# Mutational analysis of a minibinder against an ArsR family regulator

The surface covered by the binder was largely helical, with a hydrophobic patch of leucine, isoleucine, methionine, valine and phenylalanine side chains bordered by polar and charged residues. It belonged to a DNA-binding transcriptional regulator of the ArsR family from Erysipelotrichales.

Target sequence: MGQTRKDLAKEFNECRPILSVLGDTTRQSIILCLLENIQCGGMRVGELSSVIHISRTALSHHLKILKESGIVAMREEGTKNFYYLNYRSRRMASLVKLFRKIEEVQDDKCETCQNRICEGGK

Starting binder sequence: SSLMAVLHFLALAVAETPEEFRRAFERFMKRLKDKKLRKRLIEIYEKYPDYPDALREIAQAVREYLAQ

Predicted complex (target, then binder):
């Protein structure tokens, strides 16, 4: 009980920087675009700019923030920079793990409060 | 909201087993309110037995839906 609550609070604090970064709607759109093209090995700024309909300067600013947060990584091939989701990172795994825990708590709480009390029969 | 959609897609993308993918997909469908899109995505999921292929087709279908 206390260990589980302490662990959840620790996991939330570790994810706060990523959650803050994900709060921006433009950065959400960038992430969705990278997810939709996950098999392409990454996208260049020009490709992302044409899909999301923002300037390259604004897009580069958001990509820098995403890269610094660890959500997005970049690789160079000559003069080309390809941006891709860092979905196998420890930070991403922690975010998804936290999301799953929050969903479980919300689902259990909703069903228990509204329909029936499964434990204890109280 | 669009943040919840992003989180659902990330959960699909990080899935390492078909069972993990199926659970993440079911949670996504539970939250998706557009009935036509939900029906289309379920049809895709049932058609493509390899979940990496299913992820690609689901992402494409959502993009097409948003572009109409």
């Amino acid at each position: 009980m206390g260990q589980t609550r302490k662990d959840l609070a620790k996991e939330f604090n570790e994810c706060r920087p990523i959650l803050s970064v994900l709060g921006d709607t433009t950065r959400q759109s960038i992430i969705l675009c990278l997810l939709e093209n996950i098999q392409c090995g990454g996208m260049r700024v020009g490709e992302l700019s044409s899909v999301i309909h923002i300037s390259r300067t604004a897009l580069s600013h958001h990509l820098k923030i995403l890269k610094e947060s660890g959500i997005v990584a970049m690789r160079e091939e000559g003069t080309k920079n390809f941006y891709y989701l860092n979905y196998r990172s420890r930070r991403m795994a922690s975010l998804v793990k936290l999301f799953r825990k929050i969903e479980e708590v919300q689902d259990d709480k909703c069903e228990t409060c509204q329909n029936r009390i499964c434990e204890g029969g109280k | 909201s669009s943040l919840m959609a992003v989180l659902h897609f990330l959960a699909l993308a990080v899935a390492e087993t078909p069972e993990e993918f199926r659970r993440a997909f079911e949670r996504f469908m539970k939250r998706l309110k557009d009935k036509k899109l939900r029906k289309r995505l379920i049809e895709i999921y049932e058609k493509y037995p390899d979940y990496p292929d299913a992820l690609r087709e689901i992402a494409q279908a959502v993009r097409e839906y948003l572009a109409q």

The 68-residue minibinder laid helix 1 across the hydrophobic patch, while helices 2 and 4 met its polar borders. All structures and effects on binding described here came from computational prediction, with no laboratory measurement. Each step made one mutation in the baseline, the best design up to that point, beginning with the starting binder.

## 1. L10P

Binder Leu10, in helix 1, rested against target Leu35 and Met92 and was replaced with proline. The L10P variant was predicted to be strongly detrimental to binding and was dropped. It could not be placed reliably on the target. Proline lacks both leucine's reach and the amide hydrogen needed within a helix, so lost packing and a distorted backbone may each have contributed.

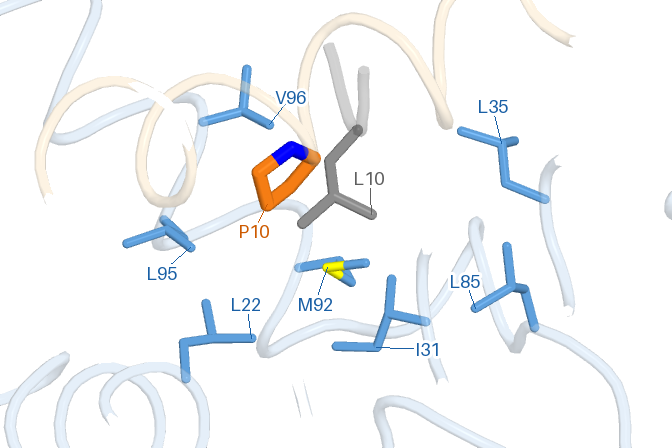
Close-up of L10P, with the old side chain in gray, the new one in orange and target residues, including Leu35 and Met92, in blue. Dashes in these pictures mark polar contacts in a single prediction; the discussion ignores those that don't recur across predictions.

## 2. V6Y

V6Y put tyrosine in place of a helix 1 valine that touched target Gln28, Ile31 and Leu32. In this variant, the modelled interaction with the target was greatly weakened, and Val6 was kept. No dependable bound arrangement emerged. A site that accommodated the compact valine probably had too little room for a phenol ring.

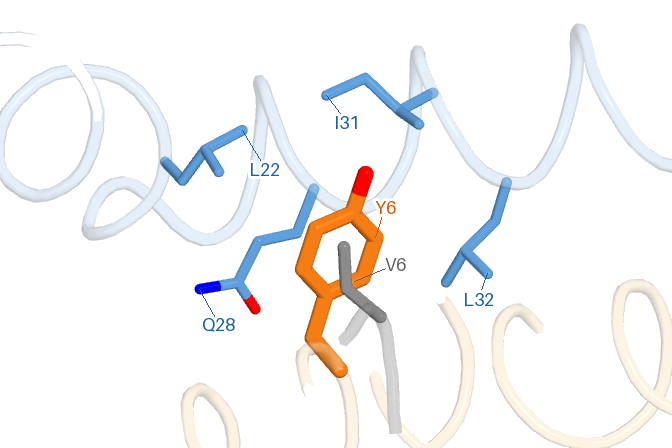
V6Y shown with target Leu22, Gln28, Ile31 and Leu32.

## 3. L10A

This step shortened binder Leu10, the neighbor of target Leu35 and Met92, to alanine. The binder bearing L10A was expected to hold the target far less well than the baseline and was set aside. Its position on the target was uncertain. Because alanine suits a helix, the simplest explanation covering both alanine and proline was that the site needed leucine's hydrophobic bulk.

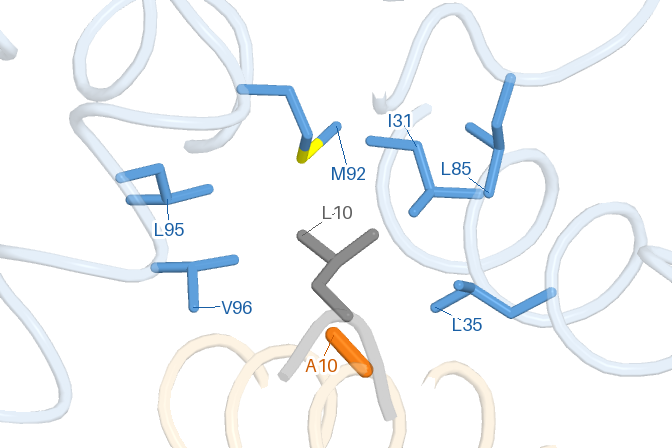
L10A shown with target residues including Ile31, Leu35 and Met92.

## 4. L7F

Binder Leu7, which lay against target Leu95 and Phe99 from helix 1, became phenylalanine. The L7F variant was a weaker predicted binder than the baseline, so leucine stayed. The complex was too uncertain for contacts to be assigned. Both residues are hydrophobic, which suggested that the difficulty lay in the size or flat shape of the ring.

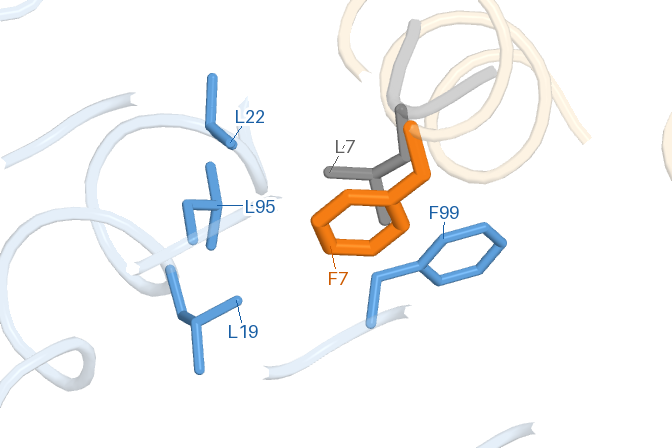
L7F shown with target Leu19, Leu22, Leu95 and Phe99.

## 5. R56Y

R56Y replaced a helix 4 arginine that leaned on target Gln39 and formed a hydrogen bond with it. The mutation was computed to be detrimental and was not carried forward. The variant had no well-defined placement on the target. A rigid tyrosine may have been a poor substitute for a flexible, positive side chain near target Gln39 and the acidic Glu36.

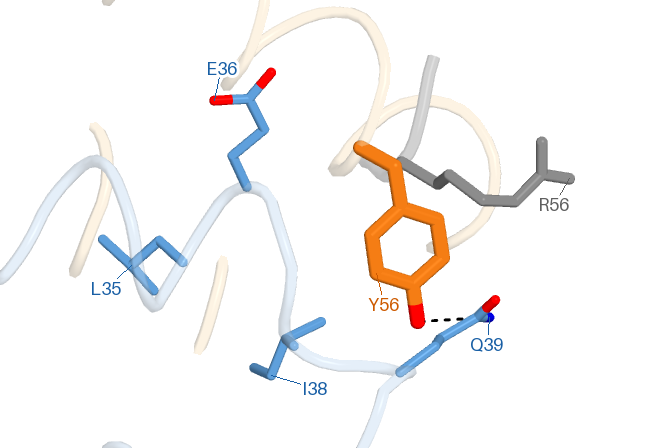
R56Y shown with target Leu35, Glu36, Ile38 and Gln39.

## 6. H8R

Binder His8, in helix 1, contacted target Phe99 and was changed to arginine. In the H8R variant, the predicted interaction was weakened, leaving the baseline unchanged. No trustworthy view of the new contacts was obtained. The compact, mostly neutral histidine ring plausibly made a better neighbor for this part of the hydrophobic patch than a long, charged chain.

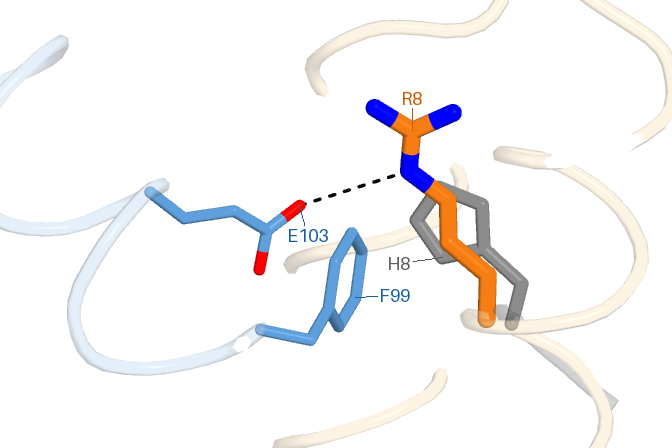
H8R shown with target Phe99 and Glu103.

## 7. A11D

A11D introduced aspartate at a helix 1 alanine that only grazed target Val96 and Arg100. The binder bearing A11D was predicted to hold the target far better than the baseline and became the new baseline.

Asp11 packed against target Phe99 and formed a salt bridge with target Arg100. In helix 2, binder Arg27 gained packing with target Arg100, and binder Lys30 with target Asp107. The binder also lost the Arg27 salt bridge to target Glu103, along with the packing of Met4 on target Phe99 and of Arg56 on target Gln39. Giving target Arg100 an oppositely charged partner probably outweighed these losses.

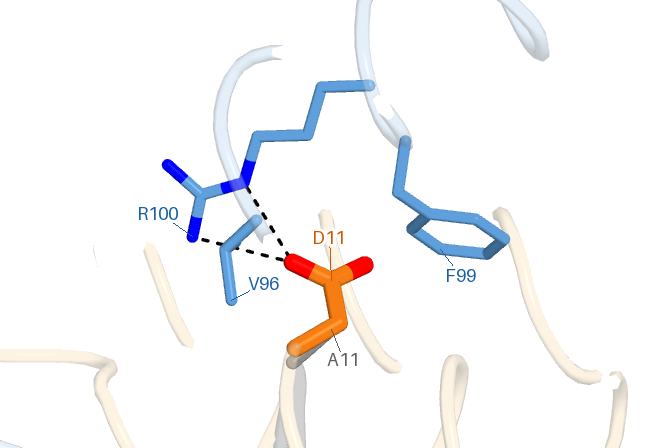
A11D shown with target Val96, Phe99 and Arg100.

## 8. A13W

Binder Ala13, late in helix 1, made only marginal contact with target Leu35, Ile38 and Tyr87 and was enlarged to tryptophan. The A13W variant was modelled as a much weaker binder than the baseline and was discarded.

Trp13 reached target Leu35, Ile38, Leu85, Asn86, Tyr87 and Met92. A backbone hydrogen bond appeared between binder Asp11 and target Arg100, while binder Lys30 stopped packing on target Asp107. These mostly added contacts did not explain the decline, although fitting so large a ring may have strained the interface.

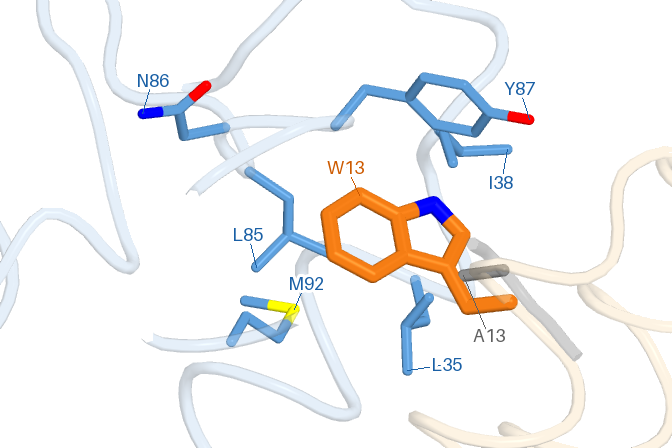
A13W shown with target residues including Leu35, Ile38, Tyr87 and Met92.

## 9. F9V

F9V placed valine at a helix 1 phenylalanine that sat against target Leu32 and Leu35. The mutation was predicted to be highly beneficial and joined A11D in the baseline.

Val9 touched the same leucines. Elsewhere, binder Met4 regained target Phe99, and binder Arg56 and Ala59 gained packing with target Glu36 and Leu35, respectively. Binder Val6 lost contact with target Ile31, and binder Arg63 no longer packed on target Glu36, though their salt bridge remained. The smaller side chain may have let helices 1 and 4 settle more comfortably while still covering the leucines.

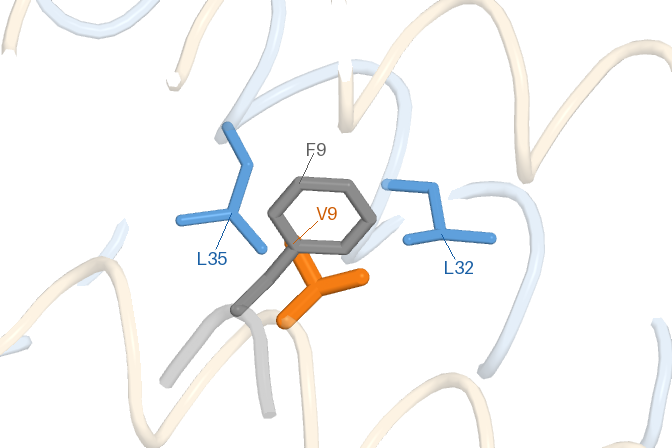
F9V shown with target Leu32 and Leu35.

## 10. Q60A

Binder Gln60, in helix 4, lay against target Glu36 and was trimmed to alanine. In the Q60A variant, the computed interaction was essentially preserved, and the baseline stood. Ala60 still touched target Glu36, suggesting that the glutamine amide contributed little.

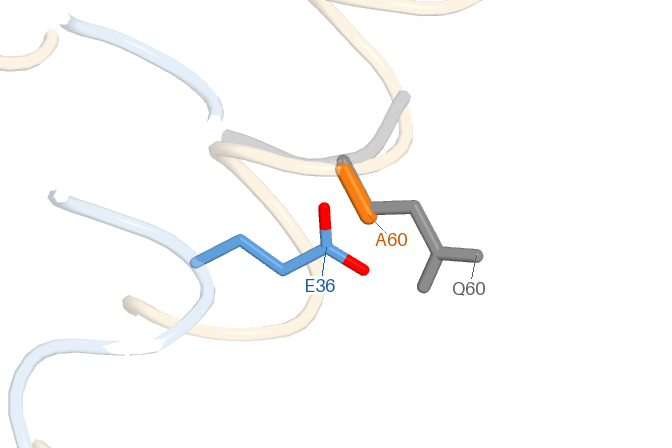
Q60A shown with target Glu36.

## 11. D11E

D11E lengthened the helix 1 aspartate that contacted target Phe99 and paired with target Arg100. The binder bearing D11E was expected to hold the target about as well as the baseline, and Asp11 was retained. Glu11 kept the Phe99 contact and the salt bridge and added packing on target Val96 and Arg100, while binder Arg27 lost its packing on that arginine. The negative charge appeared to matter more than side-chain length.

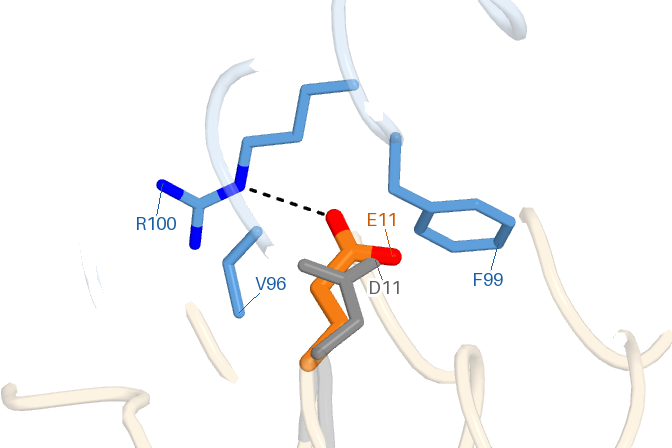
D11E shown with target Val96, Phe99 and Arg100.

## 12. Q60K

This step changed binder Gln60, beside target Glu36, to lysine. The Q60K variant was comparable to the baseline in predicted binding and was not adopted. Lys60 touched target Glu36 without forming a salt bridge, which may explain why the complementary charge brought no clear advantage.

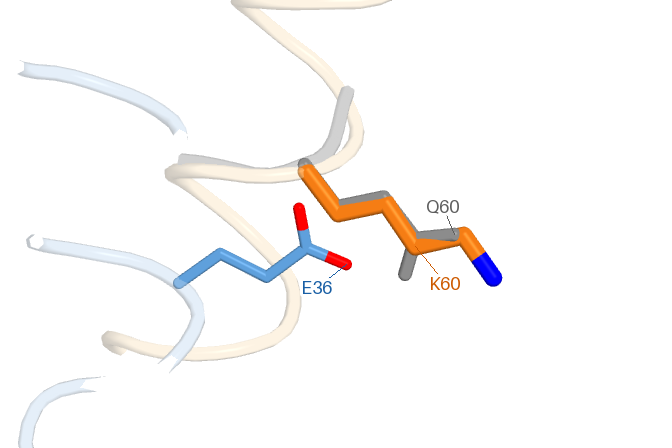
Q60K shown with target Glu36.

## 13. V6G

V6G removed the side chain of binder Val6, which now contacted target Gln28 and Leu32. The modelled effect was severely detrimental, and valine remained. Gly6 made no consistent contact with the target, and its flexibility may also have loosened helix 1. Together with V6Y, this suggested a site that needed filling but offered limited space.

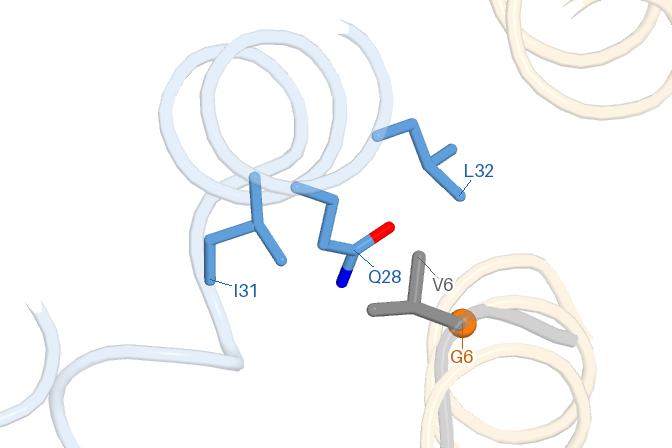
V6G shown with target Gln28, Ile31 and Leu32.

## 14. Q60M

Binder Gln60, still resting on target Glu36, was exchanged for the similarly sized but nonpolar methionine. In the Q60M variant, the predicted interaction stayed about the same, and glutamine was kept. Met60 maintained the contact, as alanine and lysine had, so the position seemed largely indifferent to size and polarity.

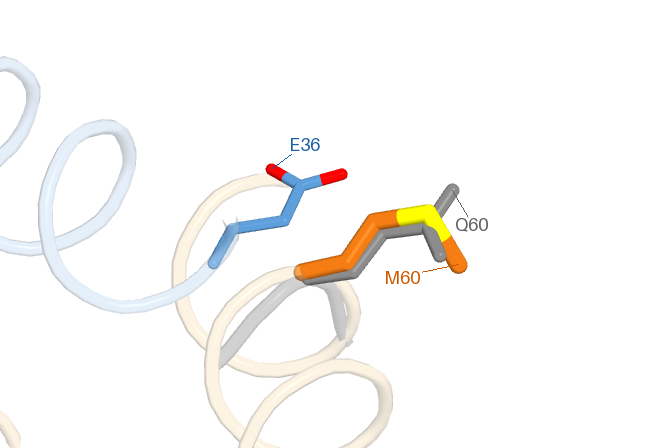
Q60M shown with target Glu36.

## 15. P52K

P52K put lysine at a proline early in helix 4 that only brushed target Gln39. The binder bearing P52K was computed to bind about as well as the baseline, which was left in place. Lys52 also scarcely reached target Gln39, while binder Arg63 gained a contact with target Val51. Position 52 was probably too peripheral to have much influence.

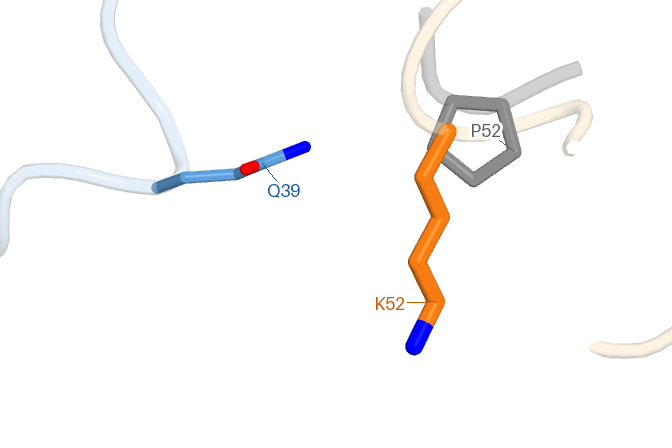
P52K shown with target Gln39.

## 16. R31K

Binder Arg31, in helix 2, packed against target Glu103, formed salt bridges with target Glu103 and Asp107, and hydrogen-bonded to target Gln106. It was changed to lysine. The R31K variant was much like the baseline in modelled binding, and arginine stayed. Lys31 kept the Glu103 packing and the Asp107 salt bridge but lost the other interactions. A positive charge near this acidic stretch appeared sufficient.

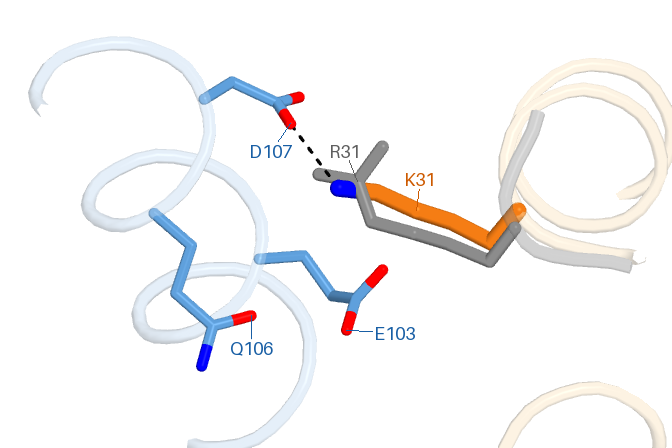
R31K shown with target Glu103, Gln106 and Asp107.

## 17. L3K

L3K introduced lysine near the start of helix 1, where binder Leu3 touched target Leu22. The mutation was predicted to be inconsequential and was not retained. Lys3 preserved that contact, while binder Leu7 gained packing on target Leu22 and binder Arg56 on target Gln39. The hydrocarbon portion of lysine probably stood in for leucine, with the charge left in solvent.

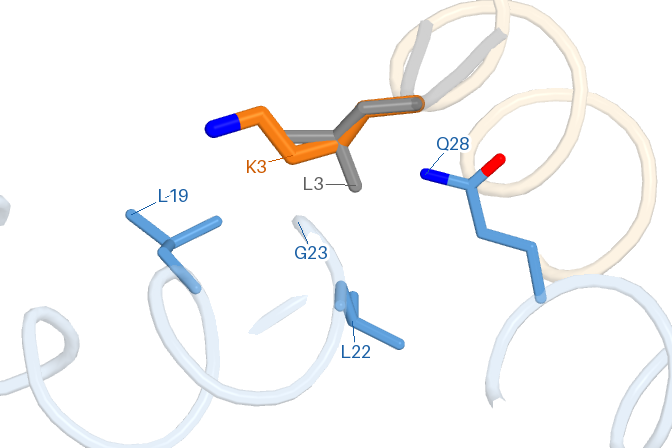
L3K shown with target Leu19, Leu22, Gly23 and Gln28.

## 18. R63P

Binder Arg63, in helix 4, lay across target Leu32 and Cys33 and formed a salt bridge with target Glu36. It was replaced with proline. In the R63P variant, the computed interaction was sharply weakened, and the baseline was kept. Pro63 touched only target Leu32, and neighboring binder Val62 lost its contact with that leucine. The missing salt bridge, reduced packing and a disturbed helix were all plausible causes that this step could not separate.

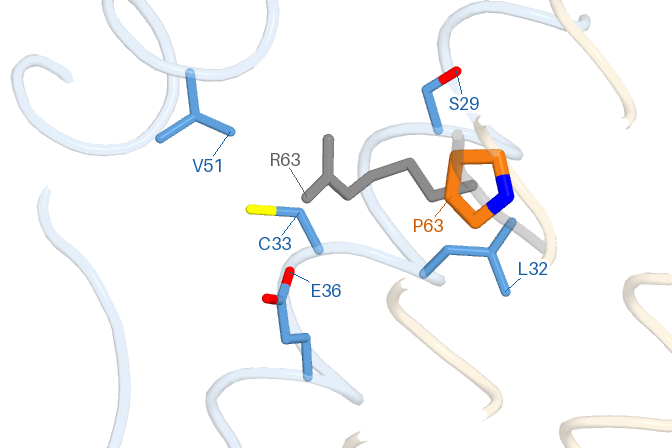
R63P shown with target residues including Leu32, Cys33 and Glu36.

## 19. V14Q

V14Q placed glutamine at the end of helix 1, where binder Val14 touched target Val96 and made a backbone hydrogen bond to target Arg88. The binder bearing V14Q was predicted to hold the target roughly as well as the baseline and was not taken forward.

Gln14 kept the Val96 contact and instead hydrogen-bonded to the backbone of target Tyr87. New hydrogen bonds linked binder His8 to target Glu103 and the binder Pro52 backbone to target Gln39. However, binder Asp11 lost its packing on target Phe99, and binder Glu16 its salt bridge with target Arg88. The gains and losses may have cancelled.

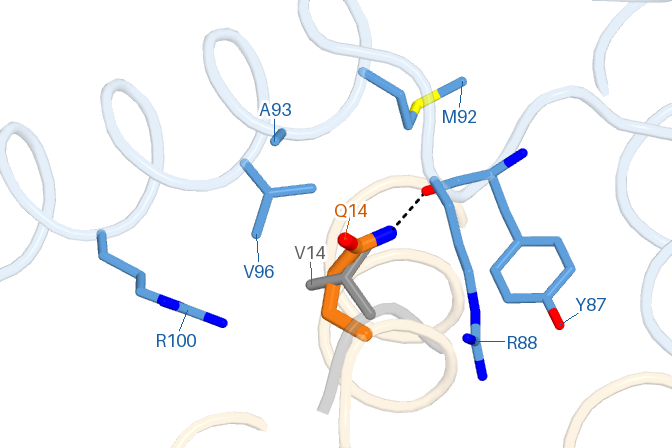
V14Q shown with target residues including Tyr87, Arg88 and Val96.

## Final design and target preferences

The best design was the baseline established in step 9. It carried A11D and F9V and was predicted to bind far better than the starting binder.

Final binder sequence: SSLMAVLHVLDLAVAETPEEFRRAFERFMKRLKDKKLRKRLIEIYEKYPDYPDALREIAQAVREYLAQ

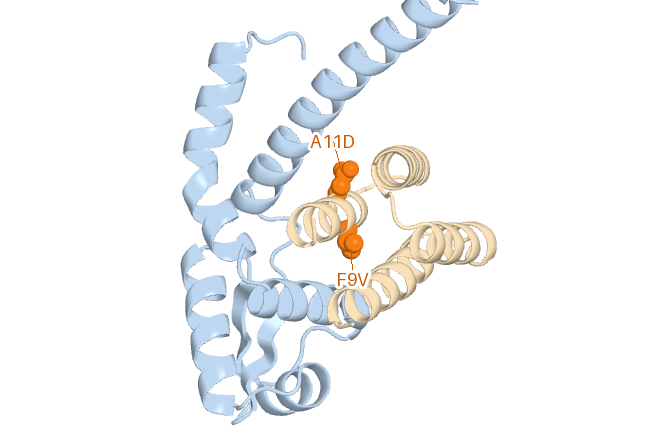
The whole final complex, with the target in pale blue, the binder in pale orange and the mutated side chains, Val9 and Asp11, as orange spheres.

The predictions favored closely fitted aliphatic side chains along binder helix 1: Val6 and Val9 around target Leu32, Leu10 against target Ile31, Leu35 and Met92, and Leu7 against target Leu95 and Phe99. Histidine was preferred to arginine at binder position 8.

Around this core, they favored complementary charge. An acidic residue at binder position 11, either aspartate or glutamate, paired with target Arg100, and either arginine or lysine at position 31 paired with target Asp107. Near target Glu36, binder Arg56 and Arg63 each outperformed the one replacement tried. Binder positions 3, 14, 52 and 60 tolerated the mutations tested.

The predictions disfavored large aromatic rings at binder positions 6, 7, 9, 13 and 56, even where a ring added contacts. They also argued against cutting back Val6 or Leu10 and against proline at helical positions 10 and 63. Overall, the preferred binder covered the hydrophobic patch with moderately sized side chains on intact helices and met the target's bordering charges with opposite ones.